# Fitting a nanobody to a patchwork of rings and charges

A binder at this site has to cover aromatic rings and a proline while accommodating the acidic and basic side chains around them. Burying nonpolar surface is generally favorable, but burying a charge without a partner is costly. The target is UDP-4-amino-4,6-dideoxy-N-acetyl-beta-L-altrosamine N-acetyltransferase from Pseudomonadota, and the binder is a nanobody.

Target sequence: MKQRVIKFRPLEESDLEEILTWRNSPDVRKNMYTSHEISLDEHKSWFSSMSKDRSKEYFLAELNGEPAGVVGFTDINRIPGIASWAFYASPNAVRGTGSLMEYRALEHAFTELDLHKLCCEVLGFNQPVVKLHSKFGFKVEGTHRDAFFNGTEYHDVVHLGIFSHEWKGIRNLMKDKLRVYEENE

Starting nanobody: QVQLVESGGGPVEAGGSLRLSCAASGRNLSRLVQAWFRQAPGKEREFLSVLYWFLDYISIADSVKGRFTMSRDPAKITVYLQMNGLKPEDTAVYYCAATTRVRGAGYTDPDYYDDWGQGTQVTVSS

Structure prediction before any mutation:
Amino acid sequence: MKQRVIKFRPLEESDLEEILTWRNSPDVRKNMYTSHEISLDEHKSWFSSMSKDRSKEYFLAELNGEPAGVVGFTDINRIPGIASWAFYASPNAVRGTGSLMEYRALEHAFTELDLHKLCCEVLGFNQPVVKLHSKFGFKVEGTHRDAFFNGTEYHDVVHLGIFSHEWKGIRNLMKDKLRVYEENE
Amino acid sequence: QVQLVESGGGPVEAGGSLRLSCAASGRNLSRLVQAWFRQAPGKEREFLSVLYWFLDYISIADSVKGRFTMSRDPAKITVYLQMNGLKPEDTAVYYCAATTRVRGAGYTDPDYYDDWGQGTQVTVSS
């Protein structure tokens, strides 16, 4: 039975050029709030600002030691235990990478961040990601109509959330289904 | 608040070795990040190494890679800095730093860390 090791490590300045090529790929870019091509200077400025922001945590996701995607936690508010998250996979990632990243992100949110609730926002046309979140126990909490303008069209924004106790109820089933493996400590 | 207790500093001859220890204690250590910095007289604090307990991740500064290694003892919640091939320019106060309020980046910046040990002097003689 083949096992899959999904790990996060800190995002580093040396990652920025590679992950920028992922972020600027058409398939990733179209599903993000900032849909124009991002310059390296913009990306470095974002990294500098993000590195000083205690409400944000960004990681490089690695699948079996290979870079696979970026995971970000934002608006981290430790007192109520609430945060938001978003992710993108490398366009070169193998099928199923998004599910592995989401599993690891929920583990991070509810075991390492010790959150009460994790939230996310998805552009309404990105129904595959809405379905992915729903498989992991996220519930749609609302749709904000025409809450995003891409410069040409308005789009809905779907808001989803999941509680710590909801993830606790399904995490072992999801670990087994995804064949997640933790190689070392 | 993380409490940090450093030990293992002192005088050593050039070419010698020392092992520094930093024991951590406190509440809610599940997200503990510990790091080593040093500060020579008149210089800024220099990042040496970091360990993320919950990510199983270690990074060592290029300036000391190959001579310094970082390790841990989970039973004691303690990190170690093994320093080999010591040189007079390694003379500094060595600080343990920690945070439980993690960000995905910026761990080489002293401002990343909320808690600091008092430091332990390392003096390398010629």
């Amino acid at each position: 039975m083949k096992q899959r090791v999904i790990k996060f490590r800190p995002l580093e300045e040396s990652d920025l050029e590679e992950i920028l090529t992922w972020r600027n790929s058409p398939d990733v870019r179209k599903n993000m709030y900032t849909s124009h091509e991002i310059s390296l200077d913009e990306h470095k400025s974002w990294f500098s600002s993000m590195s000083k922001d205690r409400s944000k945590e960004y990681f490089l996701a690695e699948l079996n030691g290979e870079p696979a995607g970026v995971v970000g936690f934002t608006d981290i508010n430790r007192i109520p235990g609430i945060a938001s998250w978003a992710f993108y996979a490398s366009p070169n990632a193998v099928r199923g990478t998004g599910s592995l990243m989401e599993y690891r992100a929920l583990e991070h949110a509810f075991t390492e961040l010790d959150l009460h609730k994790l939230c996310c926002e998805v552009l309404g046309f990105n129904q595959p990601v809405v379905k992915l979140h729903s498989k992991f126990g996220f519930k749609v909490e609302g749709t904000h109509r025409d809450a995003f303008f891409n410069g040409t069209e308005y789009h809905d924004v779907v808001h989803l959330g999941i509680f710590s106790h909801e993830w606790k109820g399904i995490r072992n089933l999801m670990k087994d289904k995804l064949r997640v493996y933790e190689e070392n400590e | 608040q993380v409490q940090l207790v450093e030990s293992g500093g002192g005088p050593v001859e050039a070419g010698g070795s020392l092992r520094l220890s930093c024991a951590a204690s406190g509440r809610n250590l599940s997200r503990l990040v510990q790091a080593w910095f040093r500060q020579a007289p008149g210089k800024e604090r220099e990042f040496l190494s970091v360990l993320y307990w919950f990510l199983d991740y270690i990074s060592i500064a290029d300036s000391v890679k190959g001579r310094f290694t970082m390790s841990r003892d989970p039973a004691k919640i303690t990190v170690y800095l093994q320093m080999n091939g010591l040189k007079p320019e390694d003379t500094a106060v060595y600080y343990c730093a920690a945070t439980t309020r993690v960000r995905g980046a910026g761990y080489t910046d002293p401002d990343y860390y909320d808690d600091w040990g008092q430091g332990t002097q390392v003096t390398v003689s010629s």

Residues are numbered sequentially along each chain, without an antibody numbering scheme. Every structure and outcome here is computed, and none has been confirmed by experiment. Each variant is built on the working design, the best so far, and compared with it.

## The loops around the target's Pro10

The first variant puts glutamine in place of Tyr57 in CDR2 and aspartate in place of Arg103 in CDR3. The tyrosine rests on the target's Arg9 and Pro10 and hydrogen-bonds to Glu12, while the arginine lies against the target's Asp53 and like-charged Arg54. Predicted binding is much weaker, and the complex has no reliable arrangement. Losing the ring or reversing the charge could be responsible.

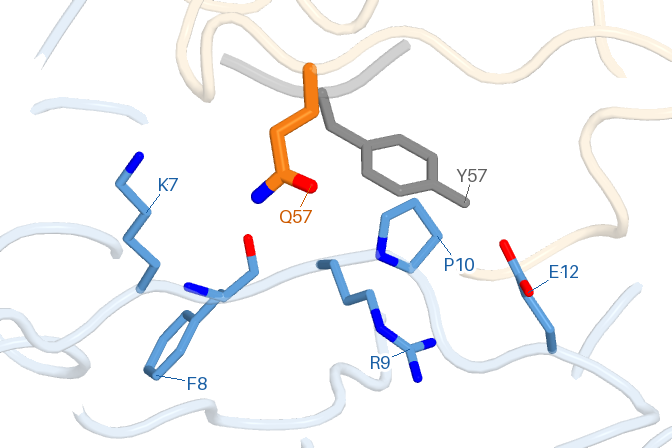
Glutamine in place of Tyr57, overlaid on the earlier pose near the target's Arg9, Pro10 and Glu12, with the old side chain gray, the new one orange and target residues blue. These views use one predicted model apiece and draw its polar contacts as dashes; the description keeps to bonds found in a majority of the models.

Next come phenylalanine in place of Leu55, which touches the target's Phe8, Pro10 and Phe59, and valine in place of Gly104, whose backbone hydrogen-bonds to that of the target's Leu11. This variant ranks far lower and cannot be placed with confidence. Both changes add bulk, so either might crowd a close fit.

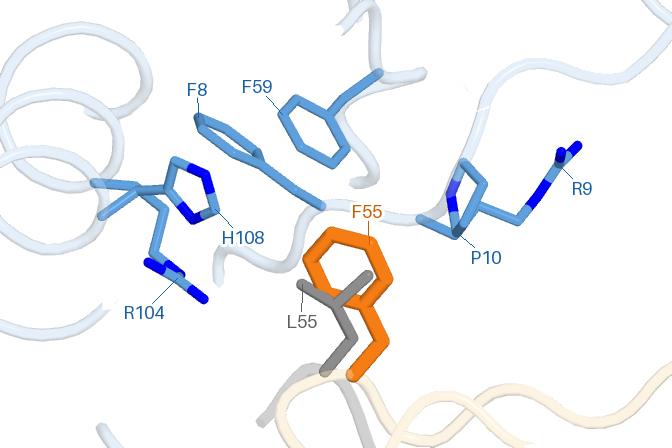
Phenylalanine in place of Leu55, near the target's Phe8, Pro10 and Phe59.

Isoleucine in place of Tyr107 alters a CDR3 residue that also meets the target's Pro10 and hydrogen-bonds to Glu12. The variant underperforms badly in silico, with no dependable pose. Aromatic rings stack well on proline, and a branched aliphatic chain may be a poor substitute here.

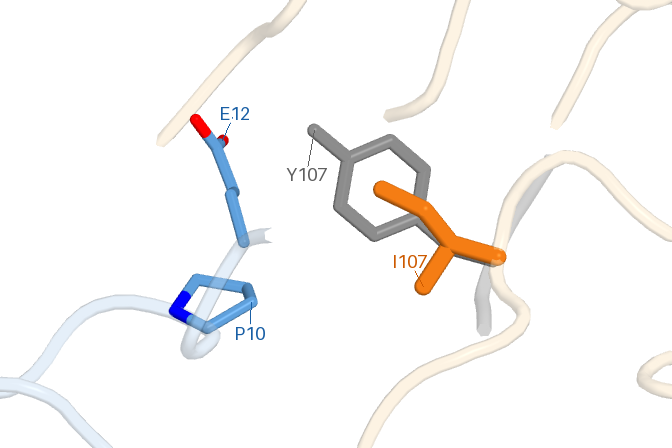
Isoleucine in place of Tyr107, overlaid on the earlier pose beside the target's Pro10 and Glu12.

## The helix rim and the neighboring strands

Arg31 in CDR1 forms a salt bridge with the target's Glu57, sits near Arg78, touches Glu112 and Leu113, and hydrogen-bonds to the Glu112 backbone. Proline in place of Arg31 is paired with leucine in place of Tyr57, the ring on the target's Arg9 and Pro10. Predicted affinity is far lower, and the binding geometry is uncertain. Proline removes a charge and constrains the loop, but the missing ring could matter as much.

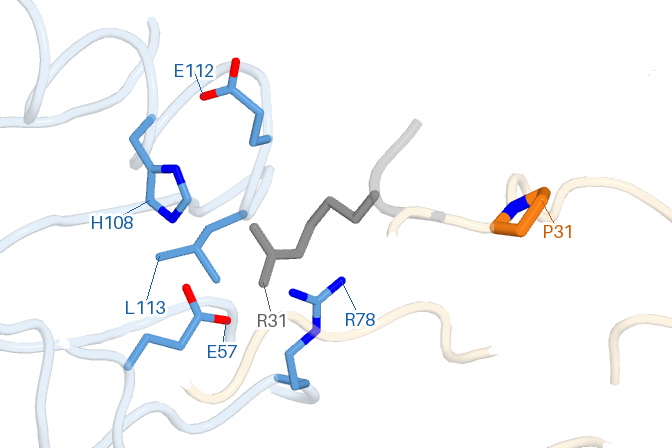
Proline in place of Arg31, overlaid on the earlier pose near the target's Glu57, Arg78, Glu112 and Leu113.

The binder's Phe54 leans on His108 and Glu112 in a target helix. With methionine in place of Phe54, the design is predicted to bind worse. No trustworthy pose emerges, though a flat, rigid ring plausibly suits this surface better than a flexible chain.

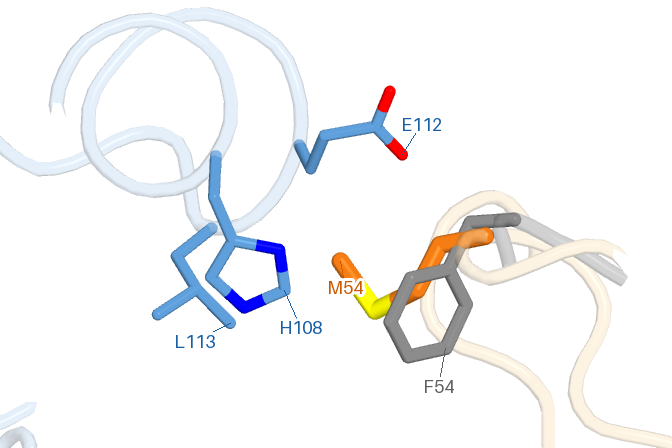
Methionine in place of Phe54, beside the target's His108, Glu112 and Leu113.

Phenylalanine in place of Tyr57 removes the hydroxyl that reaches the target's Glu12. It comes with glutamine in place of Val102, which touches the target's Glu57. The variant ranks lower, and its placement is too uncertain to show which change is responsible.

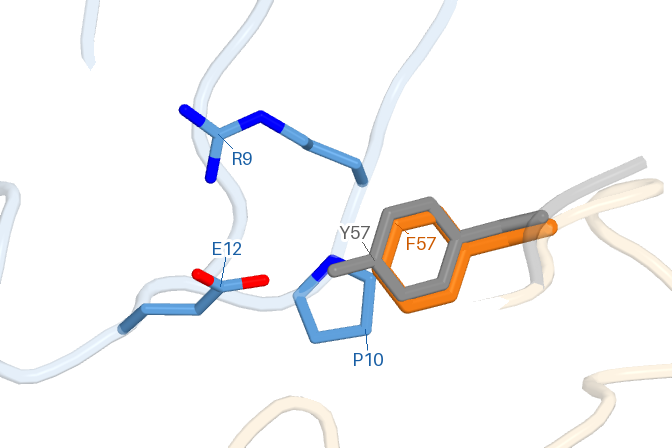
Phenylalanine in place of Tyr57, near the target's Arg9, Pro10 and Glu12.

Another variant has tyrosine in place of both Arg101, which sits near the target's positively charged Arg54, and Val102, the contact with the target's Glu57. It outperforms the starting sequence in silico and becomes the working design. Tyr101 now lies against Arg54, while Tyr102 covers the target's Glu57 and Phe59 and hydrogen-bonds to the Tyr58 backbone. Relief of charge repulsion and broader packing probably contribute, though neither change is tested alone.

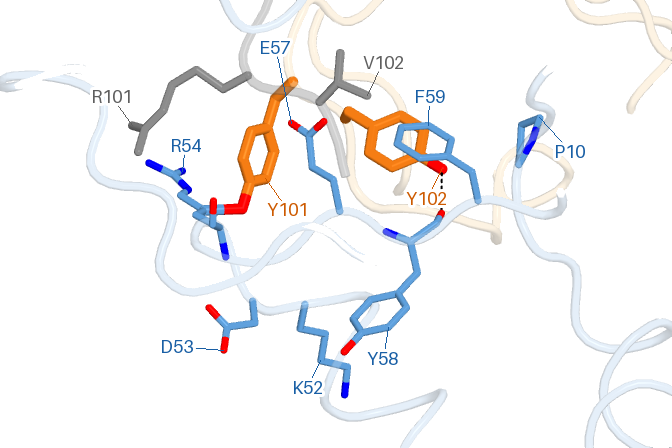
Tyrosines in place of Arg101 and Val102, with the target's Arg54, Glu57, Tyr58 and Phe59.

## The patch at the target's Phe8 and Phe59

The binder's Leu55 now touches the target's Phe8, Arg9, Pro10 and Phe59. Asparagine in place of Leu55 makes predicted binding weaker. The amide finds a hydrogen bond to the Phe8 backbone, but the packing disappears, the pose shifts, and the binder's Tyr102 loses its backbone hydrogen bond. One polar contact apparently cannot replace the cover leucine gives this greasy patch.

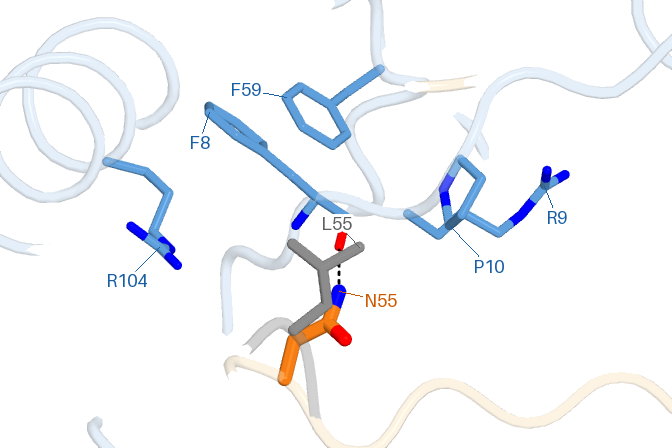
Asparagine in place of Leu55, near the target's Phe8, Arg9, Pro10 and Phe59.

Methionine in place of Leu55, on that same patch, is combined with isoleucine in place of Ala105, which touches the target's Phe47. The pair is predicted to bind far worse and yields no credible pose. Both residues stay hydrophobic, so shape may be the problem at one position or both.

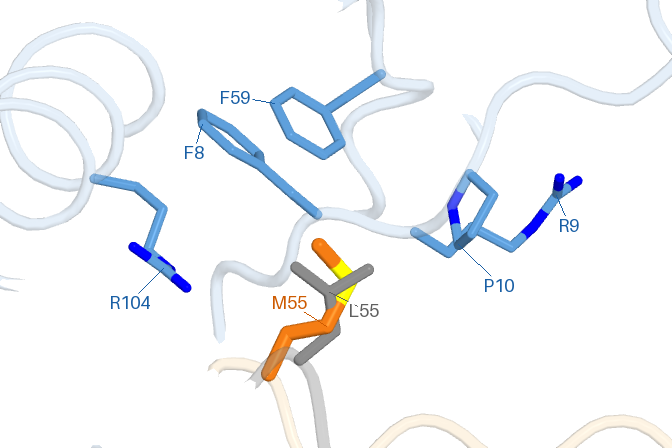
Methionine in place of Leu55, with the target's Phe8, Pro10 and Phe59.

Tyrosine in place of Leu55 and asparagine in place of Tyr102 alter two residues that share the target's Phe59. Predicted affinity is much lower, and the model cannot settle on a complex. The larger ring at 55 may fit poorly, while asparagine at 102 offers much less surface to the strand.

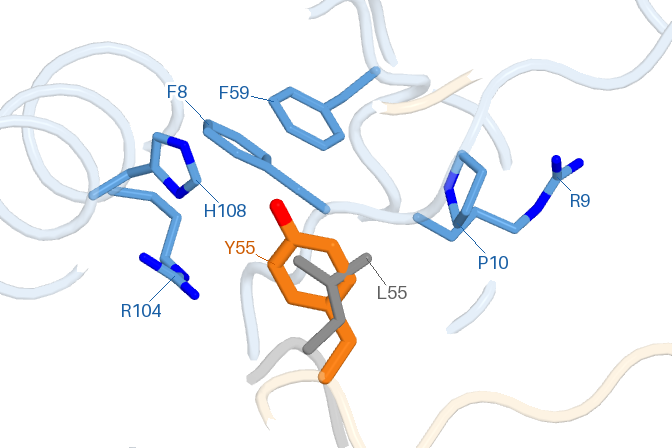
Tyrosine in place of Leu55, near the target's Phe8, Phe59 and His108.

## CDR1 and CDR2 along the edges of the site

Tyrosine in place of Arg31 gives up the salt bridge to the target's Glu57, along with a positive charge near Arg78. The variant ranks about level, and the working design keeps arginine. Tyr31 hydrogen-bonds to the target's Glu57 and His108 and nestles against both, plus Glu112 and Leu113. These contacts seem to compensate for the lost ion pair.

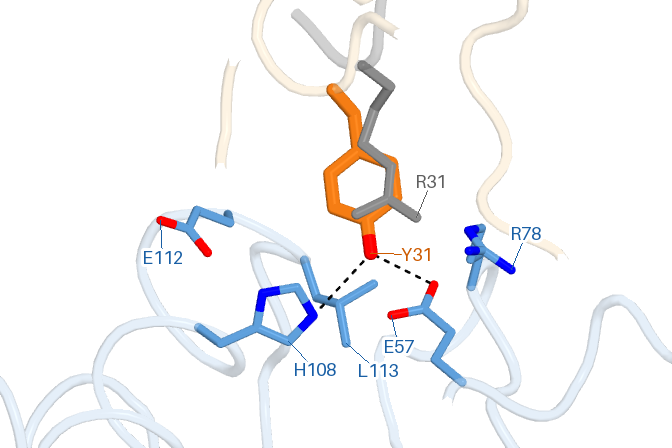
Tyrosine in place of Arg31, among the target's Glu57, His108, Glu112 and Leu113.

Histidine in place of Ser30, which has no steady target contact, comes with tryptophan in place of Tyr57, the partner of the target's Arg9, Pro10 and Glu12. Predicted binding is stronger, and both changes carry forward. His30 only grazes the target's Thr111 and Glu112. Trp57 lies across all three of tyrosine's partners without the Glu12 hydrogen bond, so that bond appears dispensable. The broader ring may help, but its effect cannot be separated from histidine's.

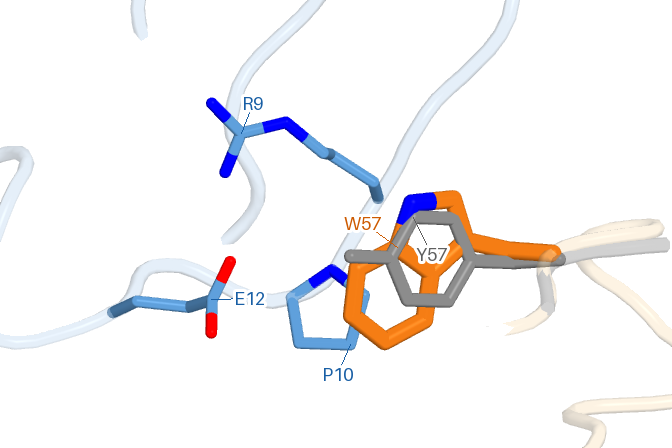
Tryptophan in place of Tyr57, against the target's Arg9, Pro10 and Glu12.

The binder's Tyr52 touches just the target's Pro10. With isoleucine in place of Tyr52, the variant ranks far higher and becomes the working design. Ile52 keeps that contact. Elsewhere, His30 gains a hydrogen bond to the target's Asp114, Phe54 reaches the target's Phe59, and Tyr102 settles against the target's Tyr58, while Leu55 and Trp57 each lose a contact. The smaller side chain may let the surrounding loops seat better.

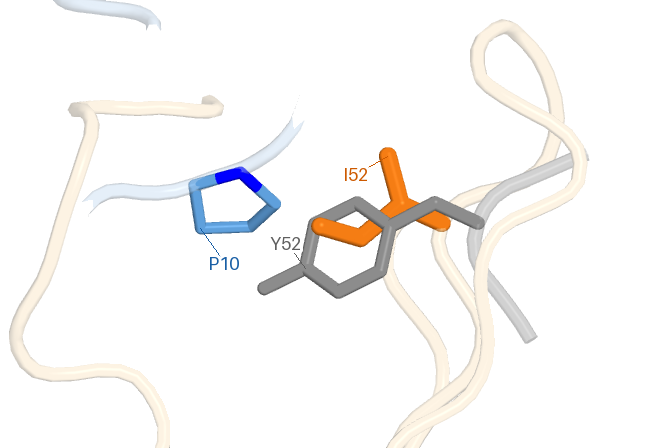
Isoleucine in place of Tyr52, beside the target's Pro10.

## CDR3 and the stretch from the target's Arg54 to Phe59

The binder has its own Asp114, which forms a salt bridge with the target's Arg54. Glycine in place of Asp114 leaves predicted affinity far lower. Gly114 makes no lasting contact, and the binder's His30, Phe54 and Tyr102 each lose an interaction, although the binder's Asp56 gains a salt bridge to the target's Lys7. The original ion pair probably helps anchor CDR3, and glycine may also loosen the loop.

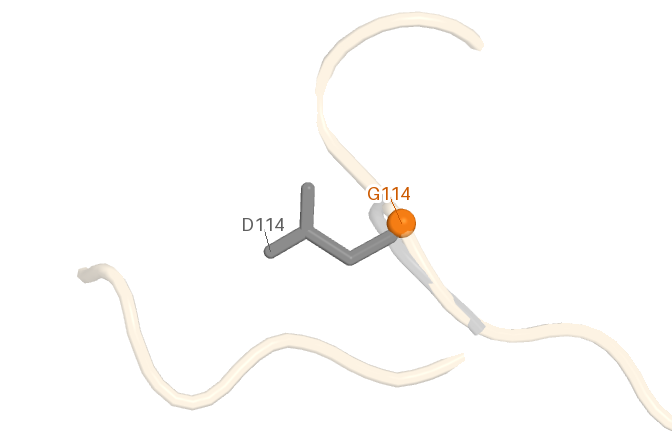
Glycine in place of the binder's Asp114, with the old binder overlaid on the new pose and no target residue close enough to draw.

Serine in place of the binder's Asp114, the partner of Arg54, is next paired with proline in place of Tyr102. That tyrosine spans the target's Pro10, Glu57, Tyr58 and Phe59 and hydrogen-bonds to the Tyr58 backbone. This variant underperforms heavily in silico. Ser114 holds no steady contact, Pro102 merely brushes the target's Glu57 and Arg78, and the binder's Arg103 loses its backbone bond to Tyr58. CDR3 seems to have lost two supports at once.

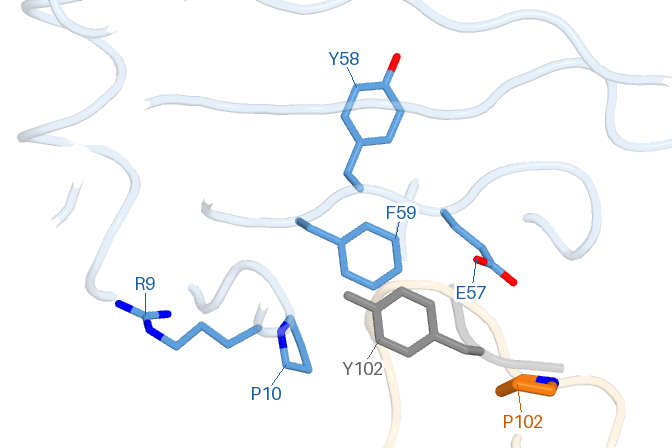
Proline in place of Tyr102, near the target's Pro10, Glu57, Tyr58 and Phe59.

Threonine in place of Leu55, which covers the target's Phe8, Arg9 and Phe59, accompanies phenylalanine in place of Tyr102, the hydrogen-bond partner of the target's Tyr58. The design is predicted to bind much worse. Thr55 only skims the target's Phe8 and Arg104. Phe102 keeps most of its packing but loses Tyr58, and the binder's Gly104 no longer pairs with the target's Leu11. The shorter side chain and the missing hydroxyl could both contribute.

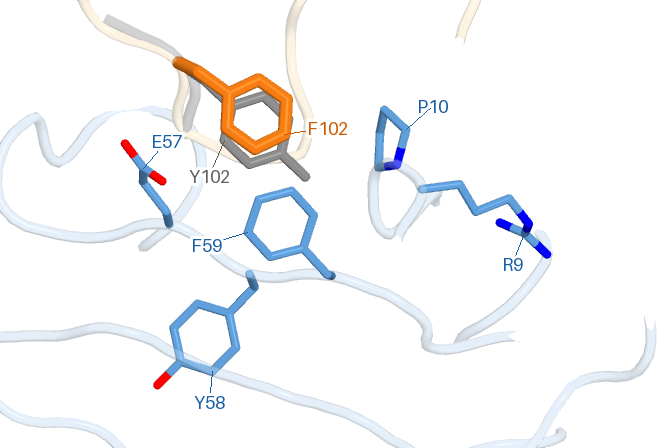
Phenylalanine in place of Tyr102, with the target's Pro10, Glu57, Tyr58 and Phe59.

## What the target asks of a binder

The best design carries His30, Ile52, Trp57, Tyr101 and Tyr102. It ranks far higher than the start, and its interface is predicted with confidence.

Final nanobody: QVQLVESGGGPVEAGGSLRLSCAASGRNLHRLVQAWFRQAPGKEREFLSVLIWFLDWISIADSVKGRFTMSRDPAKITVYLQMNGLKPEDTAVYYCAATTYYRGAGYTDPDYYDDWGQGTQVTVSS

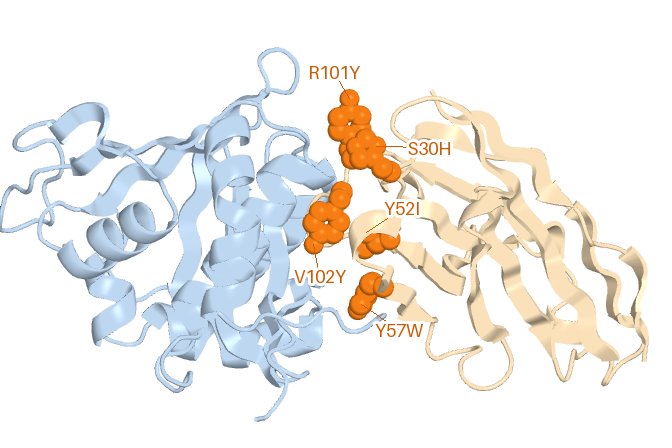
The final complex, with the target pale blue, the binder pale orange and side chains that differ from the start as orange spheres.

The predictions favor a compact hydrophobic center, with the binder's Ile52 on the target's Pro10 and Leu55 on Phe8 and Phe59. Around it they favor rings: Phe54 against the target's helix and Tyr107 on Pro10. Trp57, Tyr101 and Tyr102 extend that aromatic cover, although their support, like that for His30, comes from paired changes.

At the edge, the modelled interface needs an acidic residue at binder position 114 to meet the target's Arg54, whereas position 31 accepts arginine or tyrosine facing the target's Glu57. The predictions argue against a polar residue at 55, a bulky tyrosine at 52, and removing the rings at 54 or 107. More tentatively, they favor keeping the hydroxyl at 102 and leaving Gly104 and Ala105 small where CDR3 presses against the target.